# Minibinder mutations against a Phenylobacterium protein

The target is an endonuclease/exonuclease/phosphatase family protein from Phenylobacterium sp.

Target sequence: MPRIATYNVHRCVGNDRRLNVARIAEVLARLEPDIVALQELDVGRARTGHVDQAHEIARRLDMACHFHAALTVEEERYGDAILTCFPERLVQVGPLPGYERIPQLEPRGALWVEVEVESKPLQVINTHLGLVPREQQIQARWLASPAWLEHPQCQGAKILLGDFNATGASLVYRTLSAKLQPARRL

Starting binder: RVEVEVQVERTPSGSIVVMVRLRYEDEEISLSGTMIGIADDEEDAERLVEAFREAQRALEAQEELARQ

Folding the sequences together gives this model.
């Protein structure tokens, strides 16, 4: 059974307003994870010392790293990553749709890595949804479409990881559960 | 502080959807994330549910240690 963790790391800045990548990596390492999905990583950004936070955390965990920039301004990148010590391959990366009525909202993305777990594929998708409920609805429908979760290659067991914000997790869950039979507990 | 909520539903296509939300907090950092698993059969669904509950147990153990 894989140990899976997902966290928004806030550019590795803590509640004390101090940047510390090692501290984030130490918290993750204590969980002894096999698959890690991270959001809000800075790569090469001046505000966080030009560090590649994604690969620095991966190095400390001894994991492979796939990073996708949801936002790129010149050489400065900001986005999300999937890390794992299991055999893996990057399947796709891409933007999430925005809400056209508020074009100033931060751009968002997703990335998809296929991971081999106990000789079976696991489809792992990491994303970070927007803050506005209408934008979250649009993004949830996009992820639930043939662009991502219904993609012909997205078969078998699937995990959507990320920061869906306070209201976004329920929206995504309901979108995936749309037109459901009455709920049944396992 | 750790908050975990496991929810399980079956879609019209027969897939099983499971969700857990993870939060870790101490005086220095606050981390949060969500996992939503989707499985087409009961075996994969049970594996996803167990993995999600294991993530919950690991965070609860870590929070207990942080209180020391």
């Amino acid at each position: 059974m894989p140990r899976i963790a997902t966290y928004n790391v806030h550019r590795c800045v803590g509640n004390d307003r101090r940047l510390n990548v090692a501290r984030i990596a130490e918290v993750l390492a204590r969980l002894e994870p096999d698959i890690v999905a991270l959001q809000e990583l800075d790569v090469g950004r001046a505000r966080t010392g030009h560090v590649d936070q994604a690969h620095e955390i991966a190095r400390r965990l001894d994991m492979a790293c796939h990073f996708h920039a949801a936002l790129t301004v010149e050489e400065e990148r900001y986005g999300d990553a999937i890390l794992t010590c299991f055999p893996e391959r990057l399947v796709q990366v891409g933007p999430l749709p925005g809400y056209e009525r508020i074009p100033q909202l931060e751009p968002r993305g997703a990335l998809w890595v296929e991971v081999e777990v106990e000789s079976k594929p696991l489809q792992v998708i990491n994303t970070h949804l927007g803050l506005v409920p209408r934008e979250q609805q649009i993004q949830a429908r996009w992820l639930a479409s043939p662009a991502w979760l219904e993609h012909p290659q997205c078969q078998g067991a699937k995990i959507l990881l990320g920061d869906f914000n306070a209201t976004g997790a329920s929206l995504v869950y309901r979108t995936l559960s749309a037109k459901l039979q009455p709920a049944r507990r396992l | 502080r750790v908050e975990v909520e496991v929810q399980v539903e079956r879609t019209p296509s027969g897939s099983i959807v499971v969700m857990v939300r993870l939060r870790y907090e101490d005086e220095e950092i606050s981390l949060s994330g969500t996992m939503i698993g989707i499985a087409d059969d009961e075996e994969d669904a049970e594996r996803l549910v167990e993995a999600f509950r294991e993530a919950q147990r690991a965070l609860e153990a870590q929070e207990e240690l942080a209180r020391q």

All structures and binding outcomes here are computed predictions, not laboratory measurements.

## Leu31→Lys

Each candidate is compared with the template, the best design so far, and replaces it only by improving on it. The first mutates binder Leu31, a strand residue resting on target Tyr7 and Val9. Predicted binding is greatly diminished. Lysine finds no steady partner, probably because its charge suits this nonpolar patch poorly.

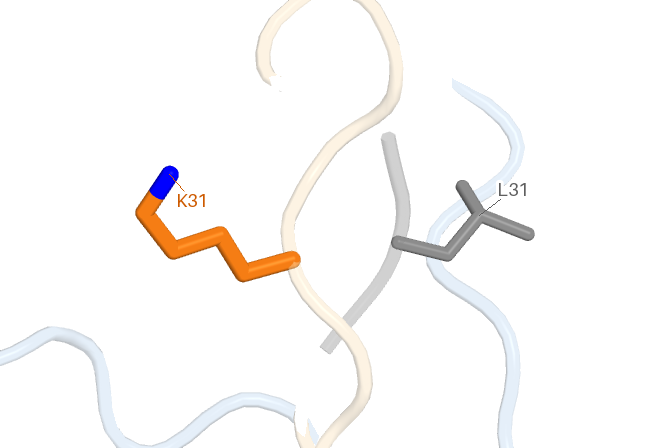
Leu31→Lys, with the old side chain (gray) overlaid on the new pose (orange) and no target residue (blue in close-ups) near enough to draw. Throughout, dashed lines are the polar contacts of just the one model drawn; the text goes by what most predictions agree on, which may be fewer bonds.

## Ala58→Val

Ala58, in the binder's helix, touches target Leu31. The valine variant is predicted to bind about as well as the template. It also reaches target Arg3, to no apparent benefit.

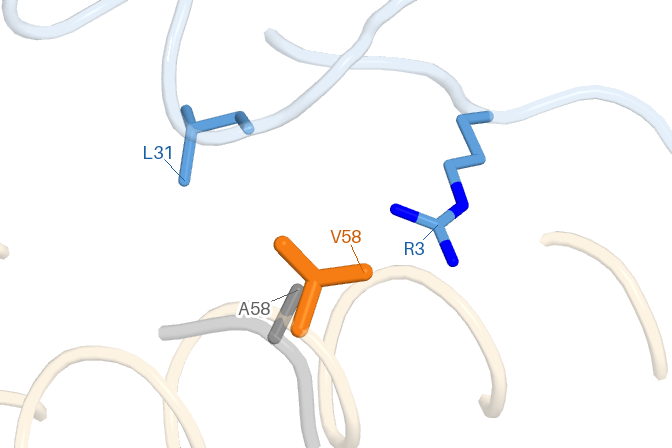
Ala58→Val with target Arg3 and Leu31.

## Arg47→Phe

The binder's helical Arg47 sits near target Lys120, another positive charge. With phenylalanine, computed affinity is much higher, and this candidate becomes the template. The ring lies against target Met1, Pro2, Val117 and Leu122, so the mutation likely both relieves repulsion and covers a hydrophobic patch.

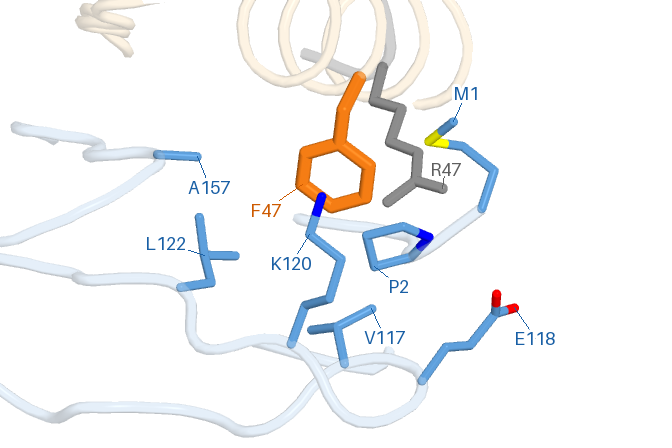
Arg47→Phe with target Met1, Pro2, Val117, Glu118, Lys120, Leu122 and Ala157.

## Met19→Lys

Met19, on a binder strand, leans on target Tyr173. In the lysine variant, the modelled interaction is about as strong as in the template. The contact persists, presumably because lysine's hydrocarbon stem can stand in for methionine.

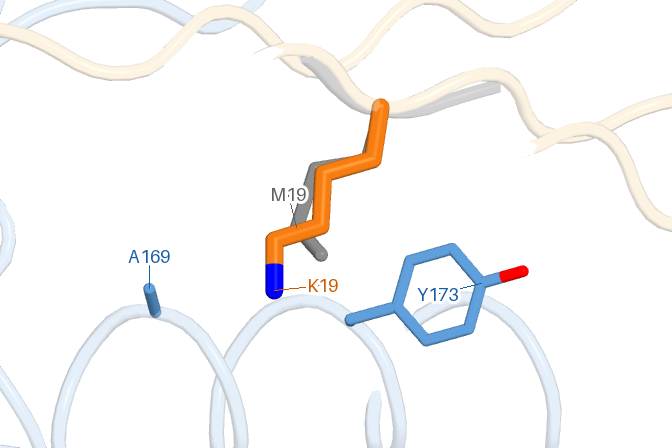
Met19→Lys with target Ala169 and Tyr173.

## Ile29→Val

Binder loop residue Ile29 meets Arg23, Ile24 and Val27 on a target helix. Shortening it to valine makes little difference to predicted binding. Valine keeps only Arg23, and binder Glu28 loses its salt bridge to that arginine. A new contact between binder Ile38 and target Leu180 may compensate.

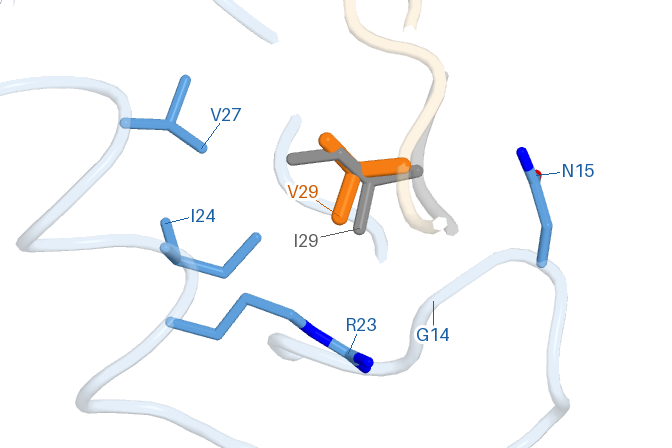
Ile29→Val with target Gly14, Asn15, Arg23, Ile24 and Val27.

## Val17→Leu

Val17, on a binder strand, touches target Tyr173 and Leu176. Leucine enhances predicted binding and joins Phe47 in the template. It keeps both contacts and extends to target Ser177, probably fitting this helix face more fully. Elsewhere, binder Ser13 gains a hydrogen bond to the backbone of target Leu180, and binder Ala51 settles against target Pro2.

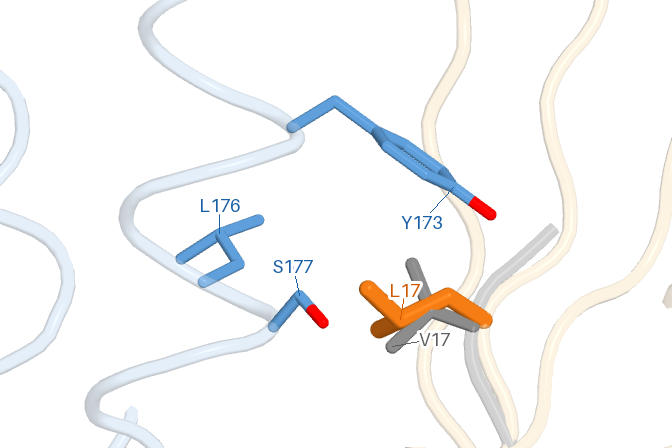
Val17→Leu with target Tyr173, Leu176 and Ser177.

## Glu43→Gln

Glu43, in the binder's helix, forms a salt bridge with target Lys120. The glutamine variant is expected to bind about equally well. The neutral side chain only grazes the lysine, suggesting that the bridge contributes little.

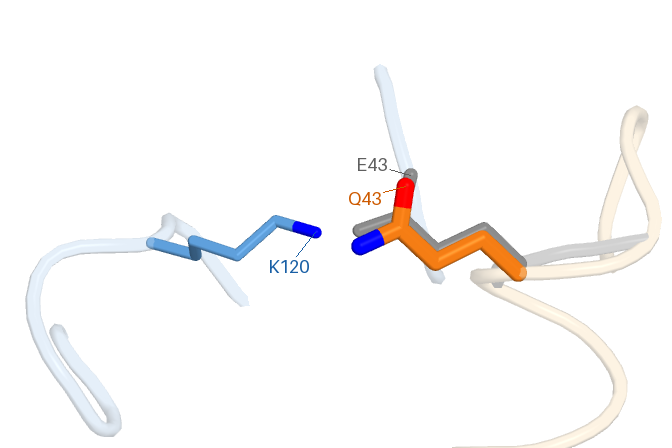
Glu43→Gln with target Lys120.

## Leu22→Phe

Binder strand residue Leu22 only brushes target Tyr7. With phenylalanine, computed affinity is lower. The ring rests on target Thr6, while binder Glu28 loses its salt bridge to target Arg23. The bulk may shift the fit, though the contacts give no clear explanation.

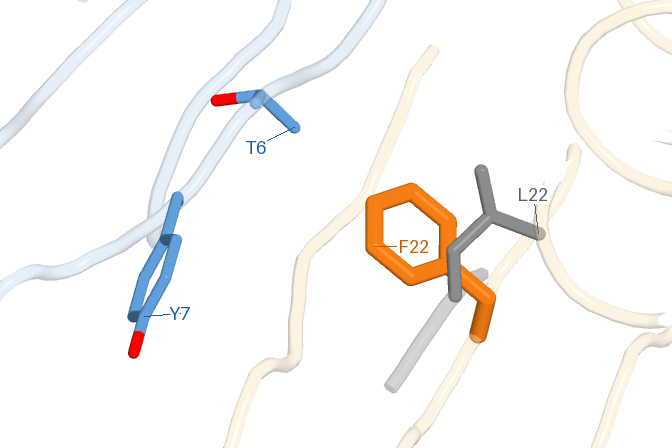
Leu22→Phe with target Thr6 and Tyr7.

## Glu28→Gly

Glu28, in a binder loop, makes a backbone hydrogen bond with target Asn15, pairs with target Arg23 and lies near the like-charged Asp16. In the glycine variant, the modelled interaction is weaker. The Asn15 bond survives, but the side-chain contacts go, as does binder Ser30's hydrogen bond to target His10. Since Ile29→Val loses the salt bridge at no clear cost, a looser loop may be part of the reason.

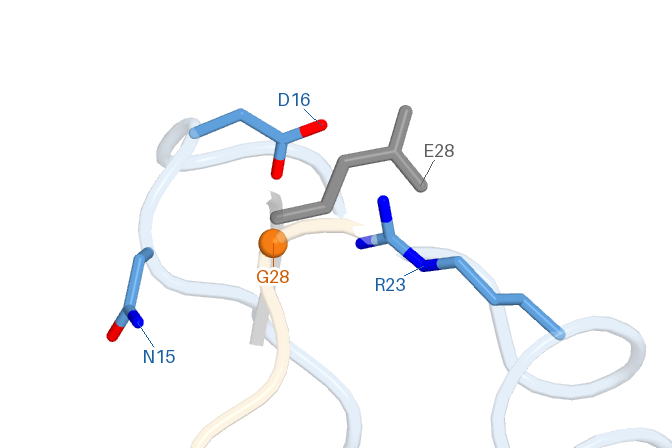
Glu28→Gly with target Asn15, Asp16 and Arg23.

## Leu48→Ile

Leu48, in the binder's helix, lies against target Ala157 and Ile159. Its isomer isoleucine is predicted to bind worse. The Ile159 contact disappears, along with the salt bridges of binder Glu28 and Glu43. Branching nearer the backbone probably gives the wrong shape for this spot.

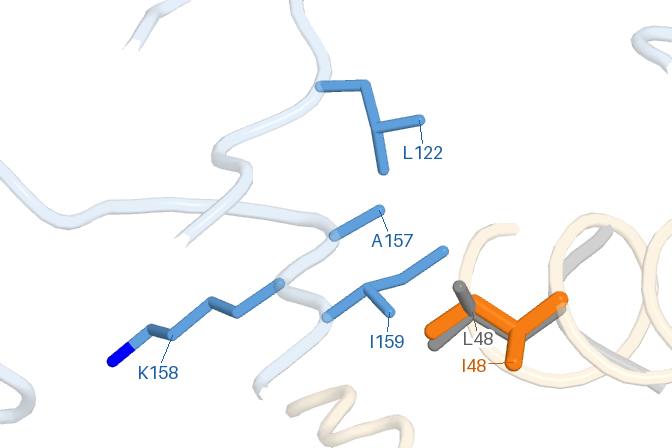
Leu48→Ile with target Leu122, Ala157, Lys158 and Ile159.

## Leu59→Val

The binder's helical Leu59 makes only glancing contact with target Tyr7 and Leu31. Predicted binding is essentially unaffected by valine. Its contacts are just as faint, and binder Ala51 slips off target Pro2 without evident penalty.

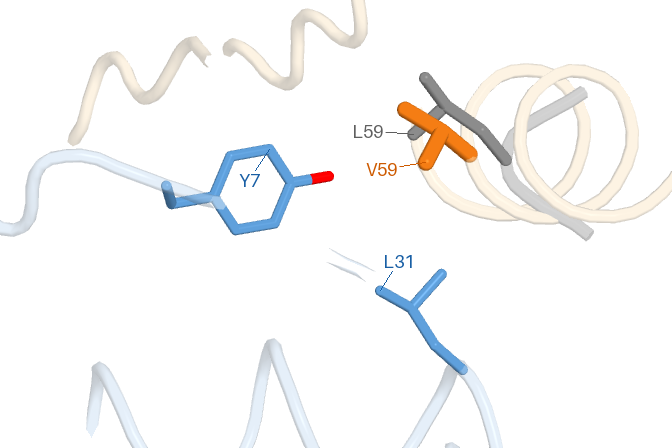
Leu59→Val with target Tyr7 and Leu31.

## Ser15→Val

Ser15, on a binder strand, skims target Gln181 and Pro182. The valine variant should bind about as well, according to the prediction. It makes firmer contact with both and with target Leu180, but packing against this loop seems to add little.

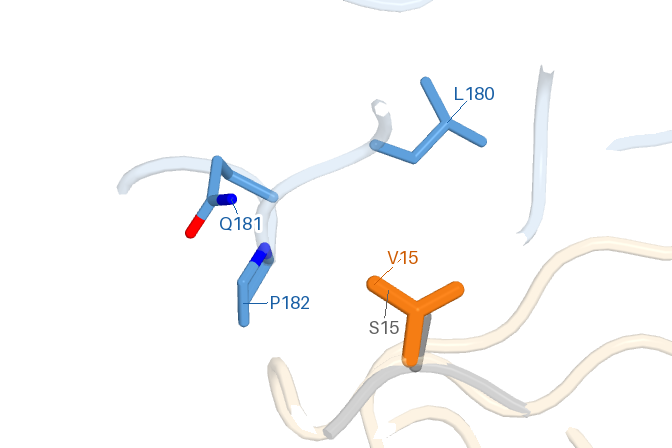
Ser15→Val with target Leu180, Gln181 and Pro182.

## Ile36→Tyr

Binder strand residue Ile36 pairs its backbone with target Leu160 and nestles among target Phe164, Val172, Tyr173 and Leu176. With tyrosine, computed affinity drops. Those contacts remain, and the new side chain adds packing on Leu160 and a hydrogen bond to the backbone of target Ala169. A large, polar-tipped ring may crowd a site that isoleucine already fills.

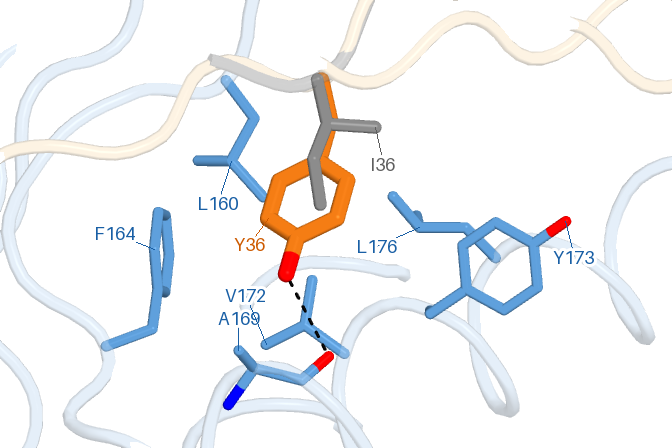
Ile36→Tyr with target Leu160, Phe164, Ala169, Val172, Tyr173 and Leu176.

## Ala51→Gly

Ala51, in the binder's helix, touches target Pro2. In the glycine variant, the modelled interaction is far weaker. Glycine scarcely reaches target Met1, while binder Phe47 loses target Leu122 and binder Glu54 loses its packing on target Arg3. The Pro2 contact is dispensable in Leu59→Val, so glycine's tendency to destabilize helices is a plausible cause.

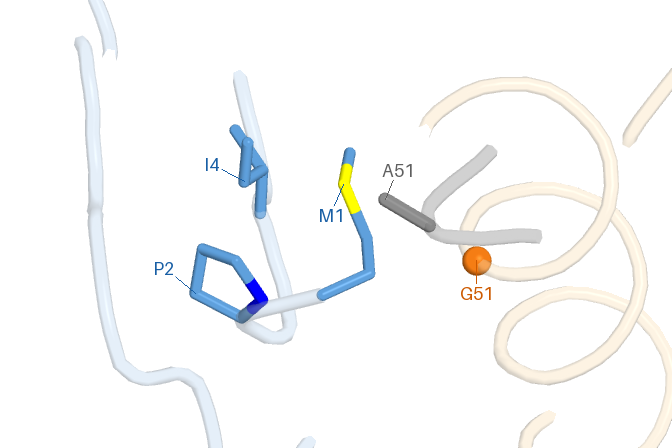
Ala51→Gly with target Met1, Pro2 and Ile4.

## Tyr24→Leu

Tyr24, on a binder strand, rests on target Tyr7 and Val27. Swapping in leucine leaves predicted binding about the same. Leucine keeps both contacts and adds target Leu31, so an aromatic ring appears unnecessary.

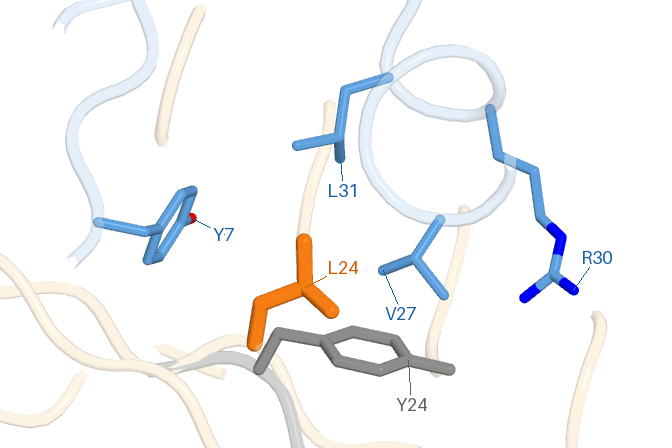
Tyr24→Leu with target Tyr7, Val27, Arg30 and Leu31.

## Ser32→Val

Binder strand residue Ser32 forms a backbone hydrogen bond with target Asn8. Valine diminishes predicted binding. It only grazes target Thr6, Tyr7 and Asn8, and both that bond and binder Ser30's bond to target His10 are lost. The branched side chain probably keeps the strands from closing together.

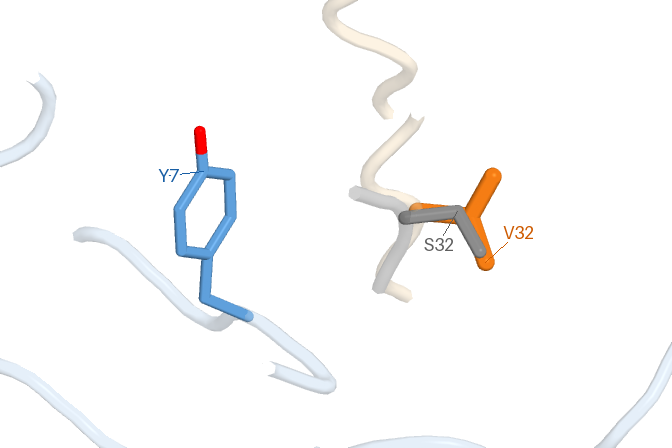
Ser32→Val with target Tyr7.

## Phe47→Ala

Binder Phe47 covers target Met1, Pro2, Val117 and Leu122. The alanine variant is predicted to bind far worse. Only the Met1 contact remains. Alanine is also uncharged, so phenylalanine's advantage over arginine likely owes much to hydrophobic packing, beyond any relief of repulsion.

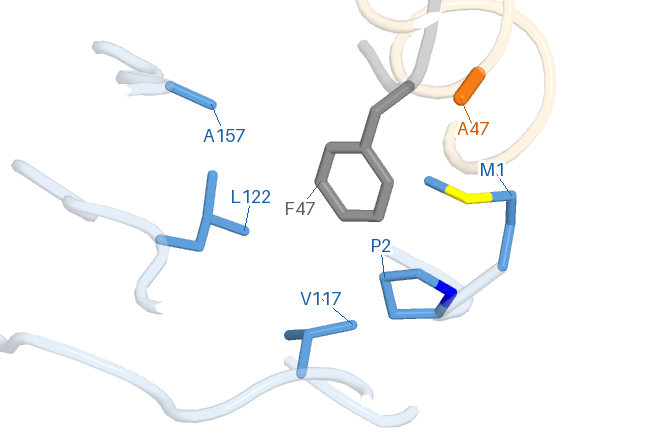
Phe47→Ala with target Met1, Pro2, Val117, Leu122 and Ala157.

## Asp41→Glu

Asp41, in a binder loop, has no lasting contact with the target. With glutamate, computed affinity is about the same. The longer side chain just brushes target Arg184, apparently too loosely to matter.

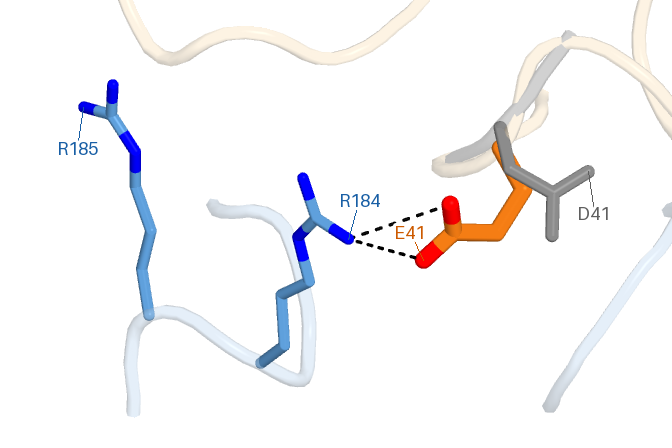
Asp41→Glu with target Arg184 and Arg185.

## Final design: Arg47→Phe + Val17→Leu

The best design carries Arg47→Phe + Val17→Leu. Its interface is modelled with confidence, and it is predicted to bind far better than the starting binder.

Final binder: RVEVEVQVERTPSGSILVMVRLRYEDEEISLSGTMIGIADDEEDAEFLVEAFREAQRALEAQEELARQ

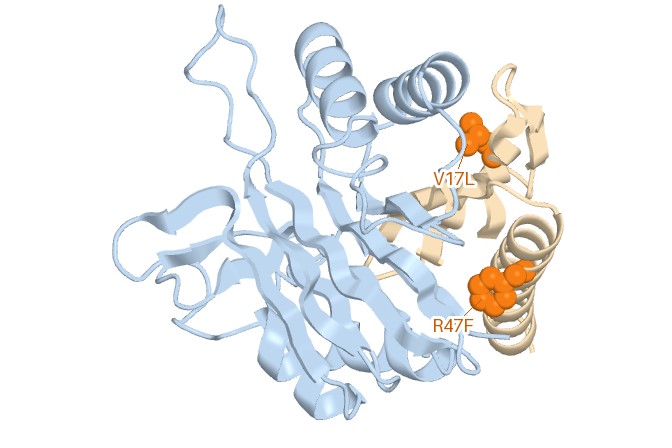
The final complex, with the target pale blue, the binder pale orange and the mutated side chains as orange spheres.

## What the target favors

The predictions favor a binder strand that pairs its backbone with target Asn8, Leu160 and Gly162, supported by well-fitted hydrophobic side chains. On that strand, they prefer leucine at 31 against target Tyr7, a small serine at 32, and isoleucine at 36 beside target Phe164. On the neighboring strand, leucine at 17 suits target Tyr173, Leu176 and Ser177.

In the binder's helix, they favor a large nonpolar ring at 47 over target Met1, Pro2, Val117 and Leu122, leucine at 48 against target Ile159, and alanine at 51. Binder positions 15, 19, 24, 29, 41, 43, 58 and 59 each tolerate the substitution tried.

The predictions argue against lysine at 31, arginine or alanine at 47, glycine at 28 or 51, branching near the backbone at 32 or 48, and aromatic bulk at 22 or 36. Extra contacts alone do not reliably improve predicted binding.